Substitutions in a minibinder directed at an NFACT RNA-binding domain

The target was an NFACT RNA-binding domain-containing protein from a viral metagenome, possibly one domain of it, with the sequence: MIEDHFRGYVIWIGRNQDENDELVTKASPEDYWLHLASVPSPHCIIDNPSGKRIHHKIIKHAAYLTKKYSKYSHVQKIDVCVTRIKFIKKTNKKGLVTVLNLIKIINS

Its site combined exposed loops with neighboring strands, mixing hydrophobic and polar side chains. The starting binder had 76 residues: GEGEEDEEEVSIEVTDEFGPDVVVWSKKEARRMLKSLISIARELAARIASGEDDENDREALRDALYAIKVYLEALQ

Predicted starting complex, target first:
């Protein structure tokens, strides 16, 4: 999996189904989760040990990384879903989740 | 009434090789997603036509077209 450090935050990106599942399994409920809207995509996790709302610039950077490592890296703009781990539910298939509540969409 | 159709909700299930992903949108939001997907598909098609594509572009286009079909069916 890919590990990025940005302004004191650690951001994780799954490169495949197994890594996506591992990230969601290990994540804390208040961690942020990002995924491209409507299409297959890497899962992105922003570690959030404080549990507090994080600055929008951190979320924007994570959205950029999610797109960068996706099959849509060459597309000029794509929407990225943003929520917290507590608002997603794992399925019985590796790397698949159900989104119970979205916080916002970022066009990246 | 004004805007009441735009606030009507639709359930979108986008199935890929990893399984279904269900999102509930207002019709206004679903139309926005559809327009965005069409723009993305247009970009990918242009890359393929120019010969500047890679293997991911063809897969990405296929997935985007499938998502467009799902949104069109939901919006009727």
């Amino acid at each position: 999996m890919i590990e990025d450090h940005f302004r004191g935050y650690v951001i994780w990106i799954g490169r495949n189904q197994d890594e996506n599942d591992e990230l969601v399994t290990k994540a804390s409920p208040e961690d942020y989760w990002l995924h491209l809207a409507s299409v297959p995509s890497p899962h992105c996790i922003i570690d959030n040990p404080s549990g507090k709302r994080i600055h929008h610039k951190i979320i924007k950077h994570a959205a950029y990384l999610t797109k960068k490592y996706s099959k849509y890296s060459h597309v000029q703009k794509i929407d990225v879903c943003v929520t917290r781990i507590k608002f997603i539910k794992k399925t019985n298939k590796k790397g698949l989740v159900t989104v119970l509540n979205l916080i916002k969409i970022i066009n990246s | 009434g004004e805007g009441e159709e735009d606030e009507e909700e639709v359930s979108i299930e986008v199935t890929d090789e990893f399984g279904p992903d269900v999102v509930v949108w207002s019709k206004k939001e679903a139309r926005r997603m559809l327009k965005s997907l069409i723009s993305i598909a247009r970009e990918l098609a242009a890359r393929i036509a120019s010969g500047e594509d890679d293997e991911n572009d063809r897969e990405a286009l296929r997935d985007a077209l499938y998502a467009i079909k799902v949104y069109l069916e939901a919006l009727q």

Nothing was measured experimentally; all structures and binding effects were computed. Binder helix 1 lay against target Tyr72, Val75 and Ile78, helix 2 faced target Ser38, Pro40 and Lys71, and two strands added further contacts. Each variant carried substitutions in the template, meaning the best binder so far, and these were carried forward only if predicted binding improved.

The first variant changed glutamate 43 to arginine, alanine 60 to valine and aspartate 63 to glutamate. The old residues touched target Val75 and Gln76, Lys71 and Tyr72, and Pro40 and Lys71, respectively. The swap was predicted to leave a far weaker binder. No reliable pose emerged, so charge reversal and crowding could not be distinguished as causes.

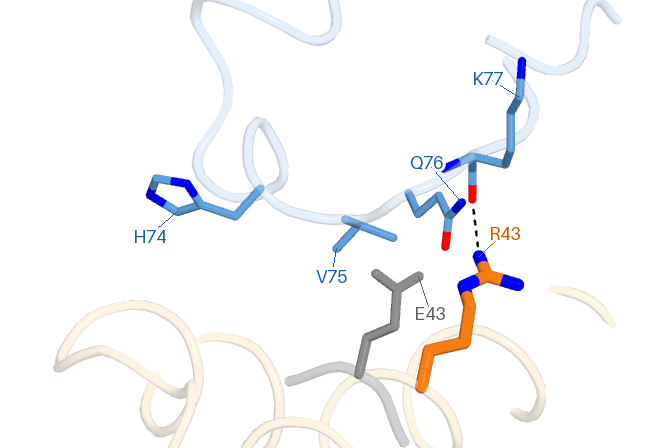
Glutamate 43 to arginine, with the old side chain gray, the new one orange, and target His74, Val75, Gln76 and Lys77 blue. Here and below, any dashes link polar atoms that lie close in one sampled model; the discussion ignores those that don't recur across predictions.

Isoleucine 40 to leucine and aspartate 63 to alanine replaced, respectively, a residue nestled against target Tyr72, Val75 and Ile78 and a salt-bridge partner of target Lys71. For predicted binding, the pair was highly detrimental. The binder could not be placed with confidence; altered branching or the lost charge may have been responsible.

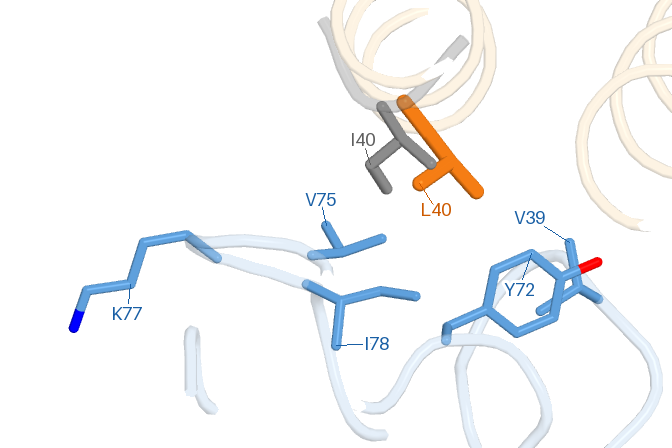
Isoleucine 40 to leucine beside target Tyr72, Val75 and Ile78.

Next came serine 36 to alanine, arginine 47 to glutamate and tyrosine 71 to arginine. The serine grazed target Asp79, while the arginine and tyrosine hydrogen-bonded to target His74 and Ser38, respectively. The computed outcome was strongly negative. Binder Ala36 had no stable partner, but Glu47 still bonded to target His74 and Arg71 rested on target Ser38, leaving so large a decline unexplained.

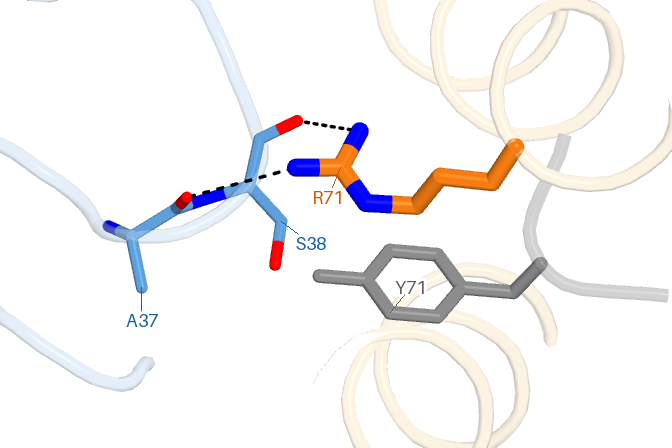
Tyrosine 71 to arginine near target Ala37 and Ser38.

Glutamate 43 to isoleucine and arginine 47 to histidine replaced helix 1 residues that hydrogen-bonded to the target's Gln76 backbone and His74. In the model, this variant seemed to bind far less strongly than the template. Its pose was uncertain, possibly because isoleucine's side chain cannot hydrogen-bond and histidine lacks arginine's reach.

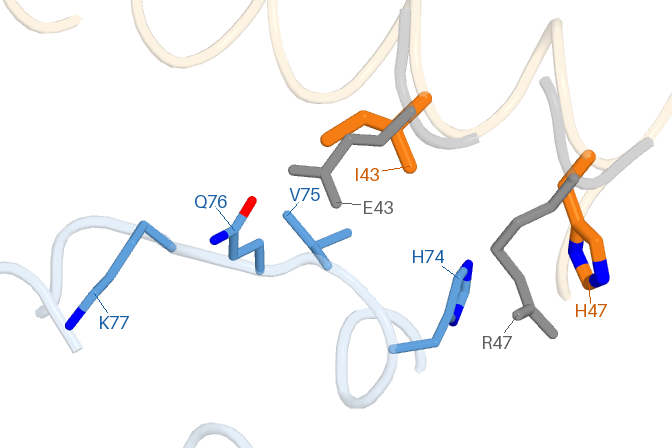
Glutamate 43 to isoleucine and arginine 47 to histidine, with target His74, Val75 and Gln76.

Arginine 32 to leucine, at a position without lasting target contact, accompanied alanine 64 to asparagine, where the methyl group brushed target Val39 and Tyr72. Predicted binding worsened sharply. No dependable complex resulted, and one possibility was that a polar amide fitted poorly beside those hydrophobic groups.

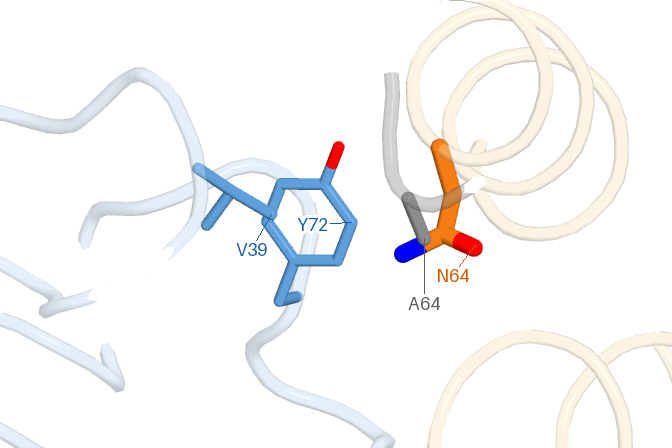
Alanine 64 to asparagine beside target Val39 and Tyr72.

Phenylalanine 18 to tyrosine altered a loop residue resting on target Gln17, and alanine 60 to leucine a helix 2 residue against target Lys71 and Tyr72. Relative to the template, the prediction was far worse. Binder Tyr18 made only glancing contacts, and Leu60 kept its packing but lost the backbone hydrogen bond to target Tyr72. Binder Leu44 and Arg47 also lost interactions, suggesting that added bulk displaced helix 1.

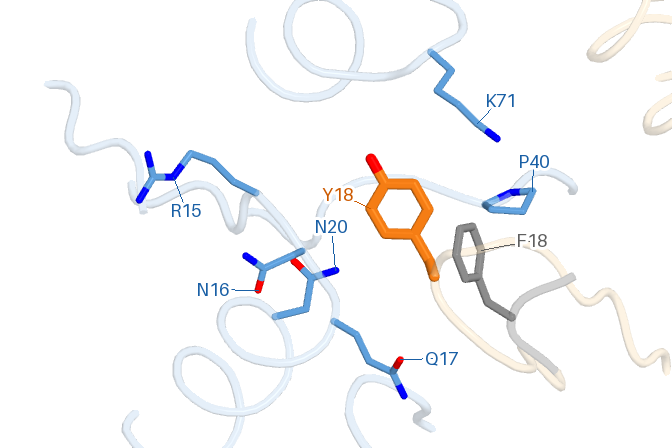
Phenylalanine 18 to tyrosine near target Arg15, Gln17 and Asn20, with the old binder overlaid on the new pose.

Phenylalanine 18 to asparagine, valine 23 to alanine and aspartate 63 to alanine affected packing with target Gln17, a faint contact with target Leu102 and the salt bridge to target Lys71. These replacements were expected to give a much weaker binder. Binder Ala23 met target Leu96 and paired with the Val97 backbone, but helix 2 lost interactions with target Lys71 and Ser38, which probably outweighed the gains.

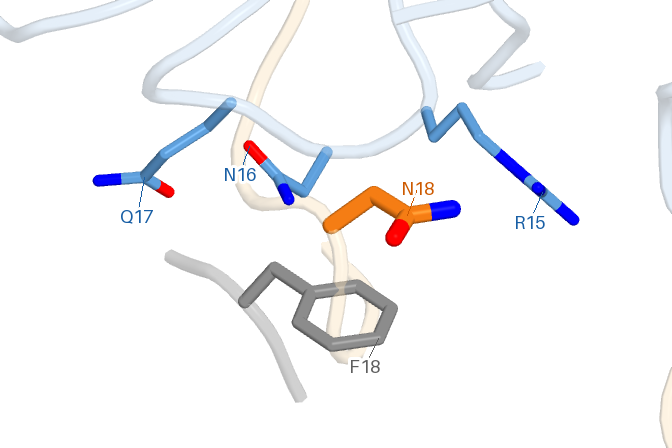
Phenylalanine 18 to asparagine near target Arg15, Asn16 and Gln17, with the old binder overlaid on the new pose.

Alanine 67 to isoleucine and tyrosine 71 to phenylalanine both lay by target Ser38, which the alanine grazed and the tyrosine hydrogen-bonded. For modelled binding, the pair was about neutral, and the template was retained. Binder Ile67 packed against target Val39, while Phe71, lacking the hydroxyl, lost the bond. Gains and losses here and elsewhere apparently balanced.

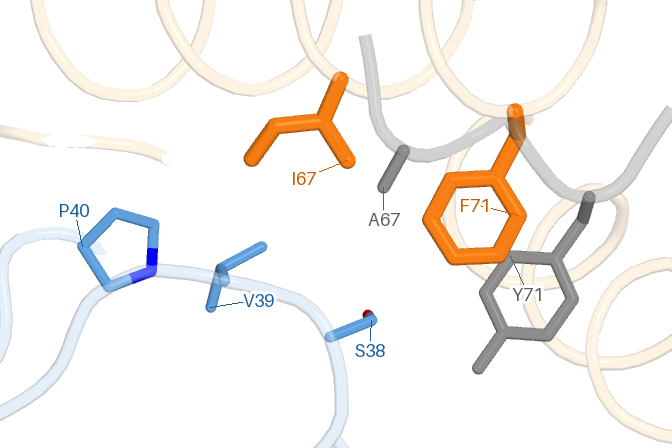
Alanine 67 to isoleucine and tyrosine 71 to phenylalanine, with target Ser38, Val39 and Pro40.

Asparagine 56 to lysine, aspartate 57 to glutamate and aspartate 63 to glutamate followed. Binder Asn56 and Asp63 had engaged target Lys71, and Asp57 had skimmed target His74. The computed effect on binding was negative. Binder Glu63 kept the salt bridge and added a hydrogen bond to target Tyr72, and Glu57 changed little. Binder Lys56 lost contact, perhaps repelled by target Lys71.

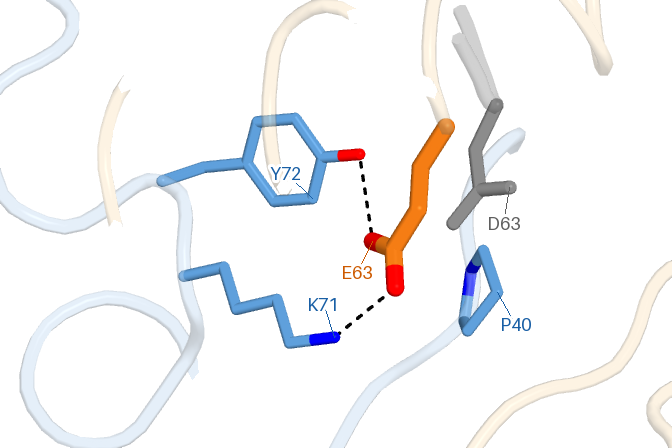
Aspartate 63 to glutamate with target Pro40, Lys71 and Tyr72.

Phenylalanine 18 to leucine, tryptophan 25 to leucine and arginine 32 to glutamine were then combined. The phenylalanine touched target Gln17, the tryptophan target Leu102 and Ile105, and the arginine nothing consistently. This variant appeared, by prediction, to bind less strongly than the template. All three new residues made only marginal contacts, suggesting that leucines could not cover the surface reached by the rings.

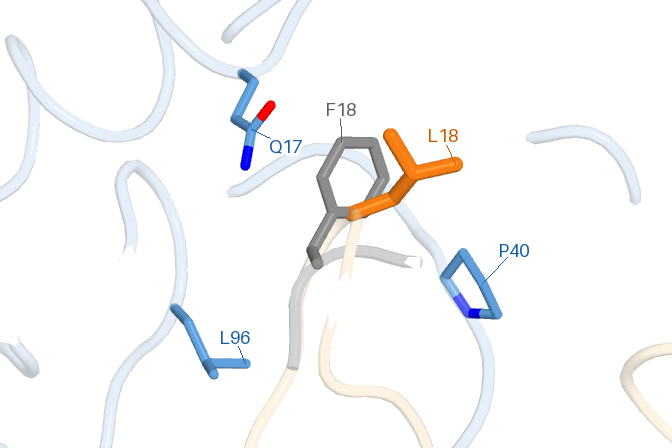
Phenylalanine 18 to leucine with target Gln17, Pro40 and Leu96.

Leucine 37 to methionine and isoleucine 40 to asparagine changed helix 1 where it met target Ser38 and the Tyr72, Val75 and Ile78 patch. Computed binding fell steeply. No credible pose was found, plausibly because asparagine put a polar group into a hydrophobic contact, although the methionine may have contributed.

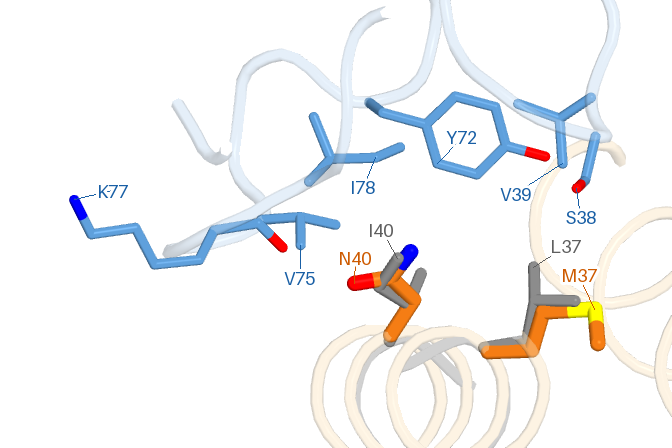
Leucine 37 to methionine and isoleucine 40 to asparagine, overlaid on the earlier pose, near target Ser38, Tyr72, Val75 and Ile78.

Aspartate 16 to isoleucine, aspartate 57 to tryptophan and glutamate 59 to aspartate replaced residues that, respectively, packed against target Pro40, brushed His74 and formed a salt bridge with Lys71. The prediction came out worse than the template's. The pose shifted, with binder Ile16 reaching target Trp33, His35 and Val99. Binder Asp59 kept the bridge, but Trp57 found no partner and Arg47 left target His74. The new hydrophobic contact may have drawn the binder out of register.

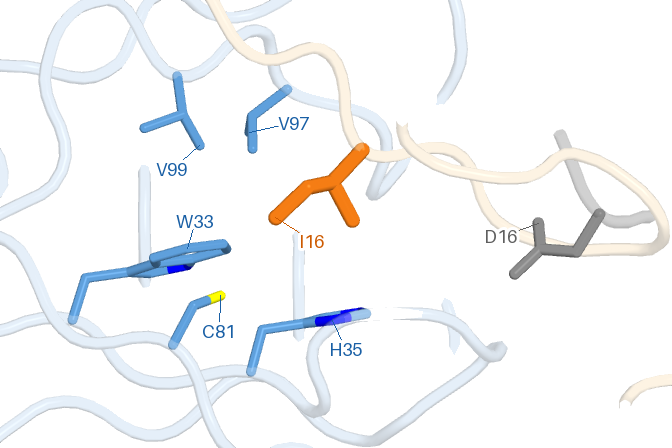
Aspartate 16 to isoleucine near target Trp33, His35 and Val99, with the old binder overlaid on the new pose.

Phenylalanine 18 to leucine, arginine 47 to asparagine and alanine 60 to tyrosine altered the partners of target Gln17, His74, and Lys71 and Tyr72. Introducing them was predicted to weaken the binder greatly. Its placement was unresolved, though a large ring could well have crowded the space occupied by alanine.

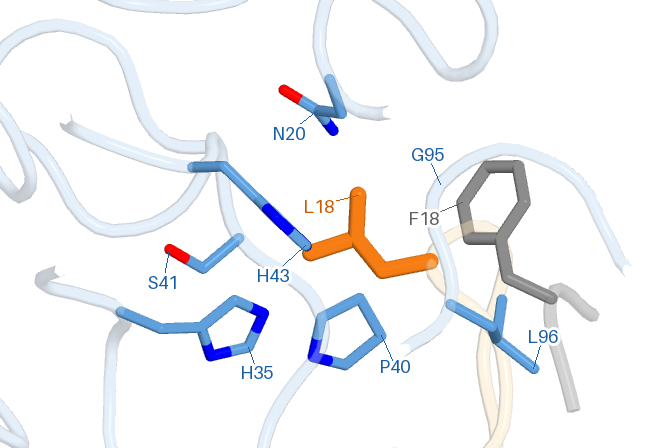
Phenylalanine 18 to leucine, overlaid on the earlier pose, near target Asn20, Pro40 and Leu96.

Proline 20 to aspartate and tyrosine 71 to glutamate replaced a light contact with target Leu96 and Val97 and the hydrogen-bond partner of target Ser38. The pair was detrimental to predicted binding. The binder moved, bringing its Asp20 onto target Pro40 and leaving its Glu71 unengaged. A carboxylate may have been ill suited to the proline's hydrophobic surroundings.

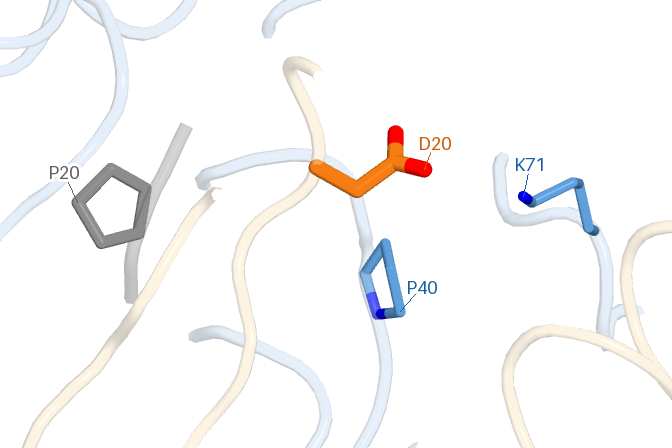
Proline 20 to aspartate near target Pro40 and Lys71, with the old binder overlaid on the new pose.

Arginine 47 to lysine, alanine 60 to leucine and tyrosine 71 to histidine involved residues hydrogen-bonded to target His74, Tyr72 (through the binder backbone) and Ser38. The calculated outcome was heavily negative for binding, with no trustworthy pose. Every enlargement of binder Ala60 had fared similarly, consistent with limited room, although none was tested alone.

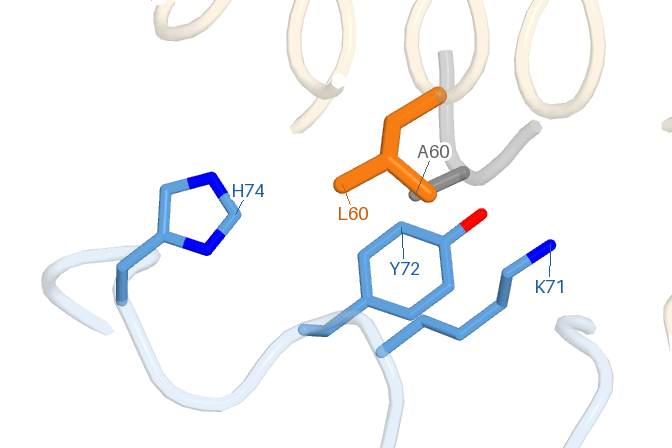
Alanine 60 to leucine with target Lys71, Tyr72 and His74.

Aspartate 16 to glutamate, aspartate 63 to histidine and alanine 67 to leucine came next. Both aspartates touched target Pro40, the second also paired with target Lys71, and the alanine grazed target Ser38. The model suggested far weaker binding than the template's. Binder Leu67 gained target Val39 and Pro40, but Glu16 disengaged, His63 formed no salt bridge and Tyr71 left target Ser38. Extra packing apparently could not compensate.

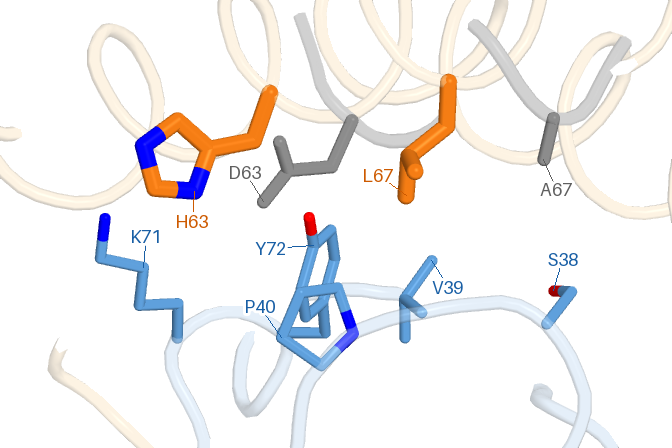
Aspartate 63 to histidine and alanine 67 to leucine, with target Val39, Pro40, Lys71 and Tyr72.

Tryptophan 25 to tyrosine, serine 36 to tyrosine and tyrosine 71 to threonine changed residues lying against target Leu102 and Ile105, near Asp79, and on Ser38, respectively. Predicted binding worsened. Binder Tyr25 hydrogen-bonded to target Ser38, and Tyr36 packed against target Ala37, Ile78 and Asp79. However, binder Thr71 and Leu37 lost their hold on target Ser38, perhaps costing more than was gained.

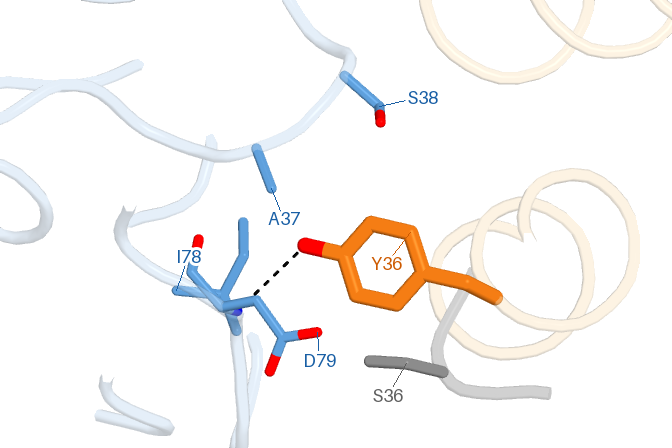
Serine 36 to tyrosine with target Ala37, Ile78 and Asp79.

Valine 14 to leucine and valine 23 to isoleucine enlarged strand residues that scarcely reached target Ser38 and Leu102. Against the template, predicted binding was better, and this variant became the new template. Binder Leu14 packed against target Pro40, while Ile23 lightly touched target Ala37, Ser38 and Val39. Binder Asp21 also reached target Pro40, and Asp16 gained a salt bridge to target Lys71. The larger side chains probably seated the strands better, even though binder Ala60 and Tyr71 lost their hydrogen bonds.

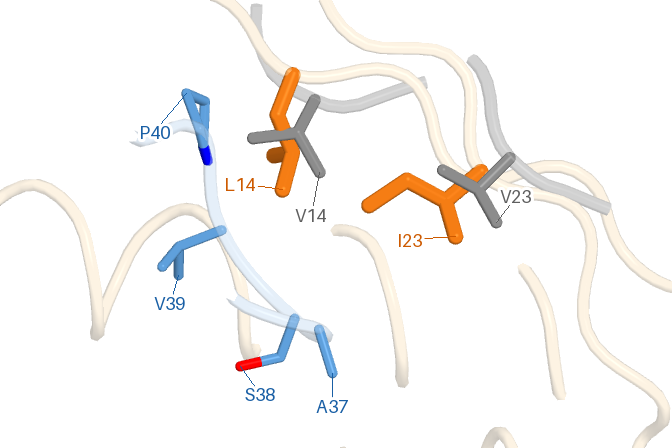
Valine 14 to leucine and valine 23 to isoleucine near target Ala37 through Pro40, with the old binder overlaid on the new pose.

On that template, threonine 15 to serine, proline 20 to tyrosine and aspartate 63 to glutamate were combined. The threonine grazed target Pro40, the proline skimmed target Gln17 and the Leu96 loop, and the aspartate paired with target Lys71. The swap was predicted to yield a stronger binder and was kept. Binder Ser15 remained peripheral, while Tyr20 lay against target Leu96. Binder Glu63 retained the salt bridge, packed against target Pro40 and Tyr72, and hydrogen-bonded to the latter. Its longer reach may have helped, but it had also appeared in two poorer variants, so the credit belonged to the combination.

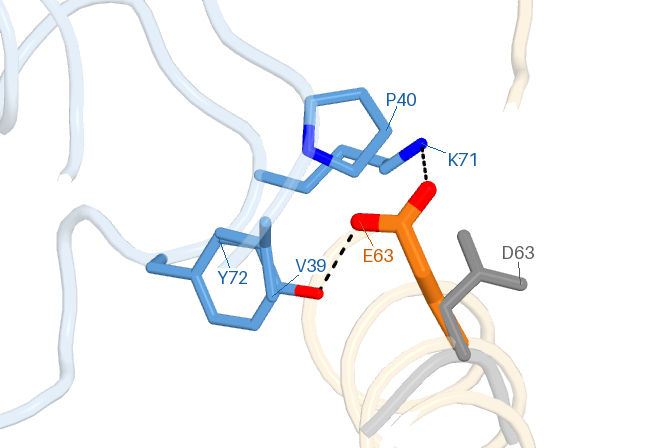
Aspartate 63 to glutamate with target Val39, Pro40, Lys71 and Tyr72.

This last variant was the best overall and was predicted to bind far better than the start. It carried Leu14, Ser15, Tyr20, Ile23 and Glu63: GEGEEDEEEVSIELSDEFGYDVIVWSKKEARRMLKSLISIARELAARIASGEDDENDREALREALYAIKVYLEALQ

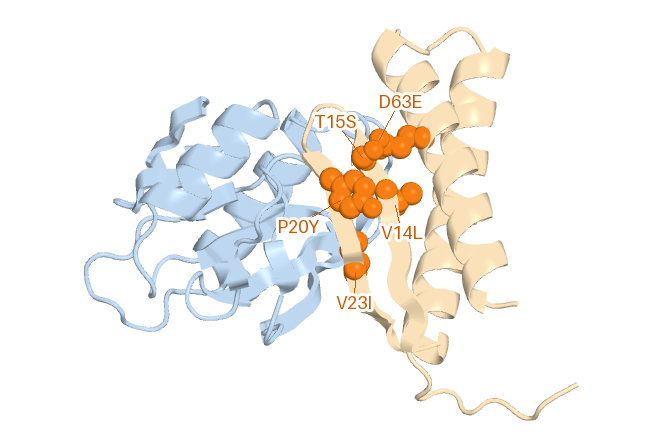
The final complex, with the target pale blue, the binder pale orange and side chains that differ from the start as orange spheres.

The predictions favored a hydrophobic center, with binder Ile40 and Leu44 against target Tyr72 and Val75, bordered by hydrogen bonds from binder Glu43 to the target Gln76 backbone and from binder Arg47 and Asp57 to target His74. They favored acidic residues at binder positions 16, 17 and 63 around target Lys71, an aliphatic Leu14 on target Pro40, and aromatic rings at binder positions 18, 20 and 25. The hydrogen bond from binder Tyr71 appeared dispensable. Although substitutions were only assessed in groups, the predictions argued against enlarging binder Ala60, placing polar side chains at positions 40 or 64, replacing Arg47, or removing the negative charge at position 63.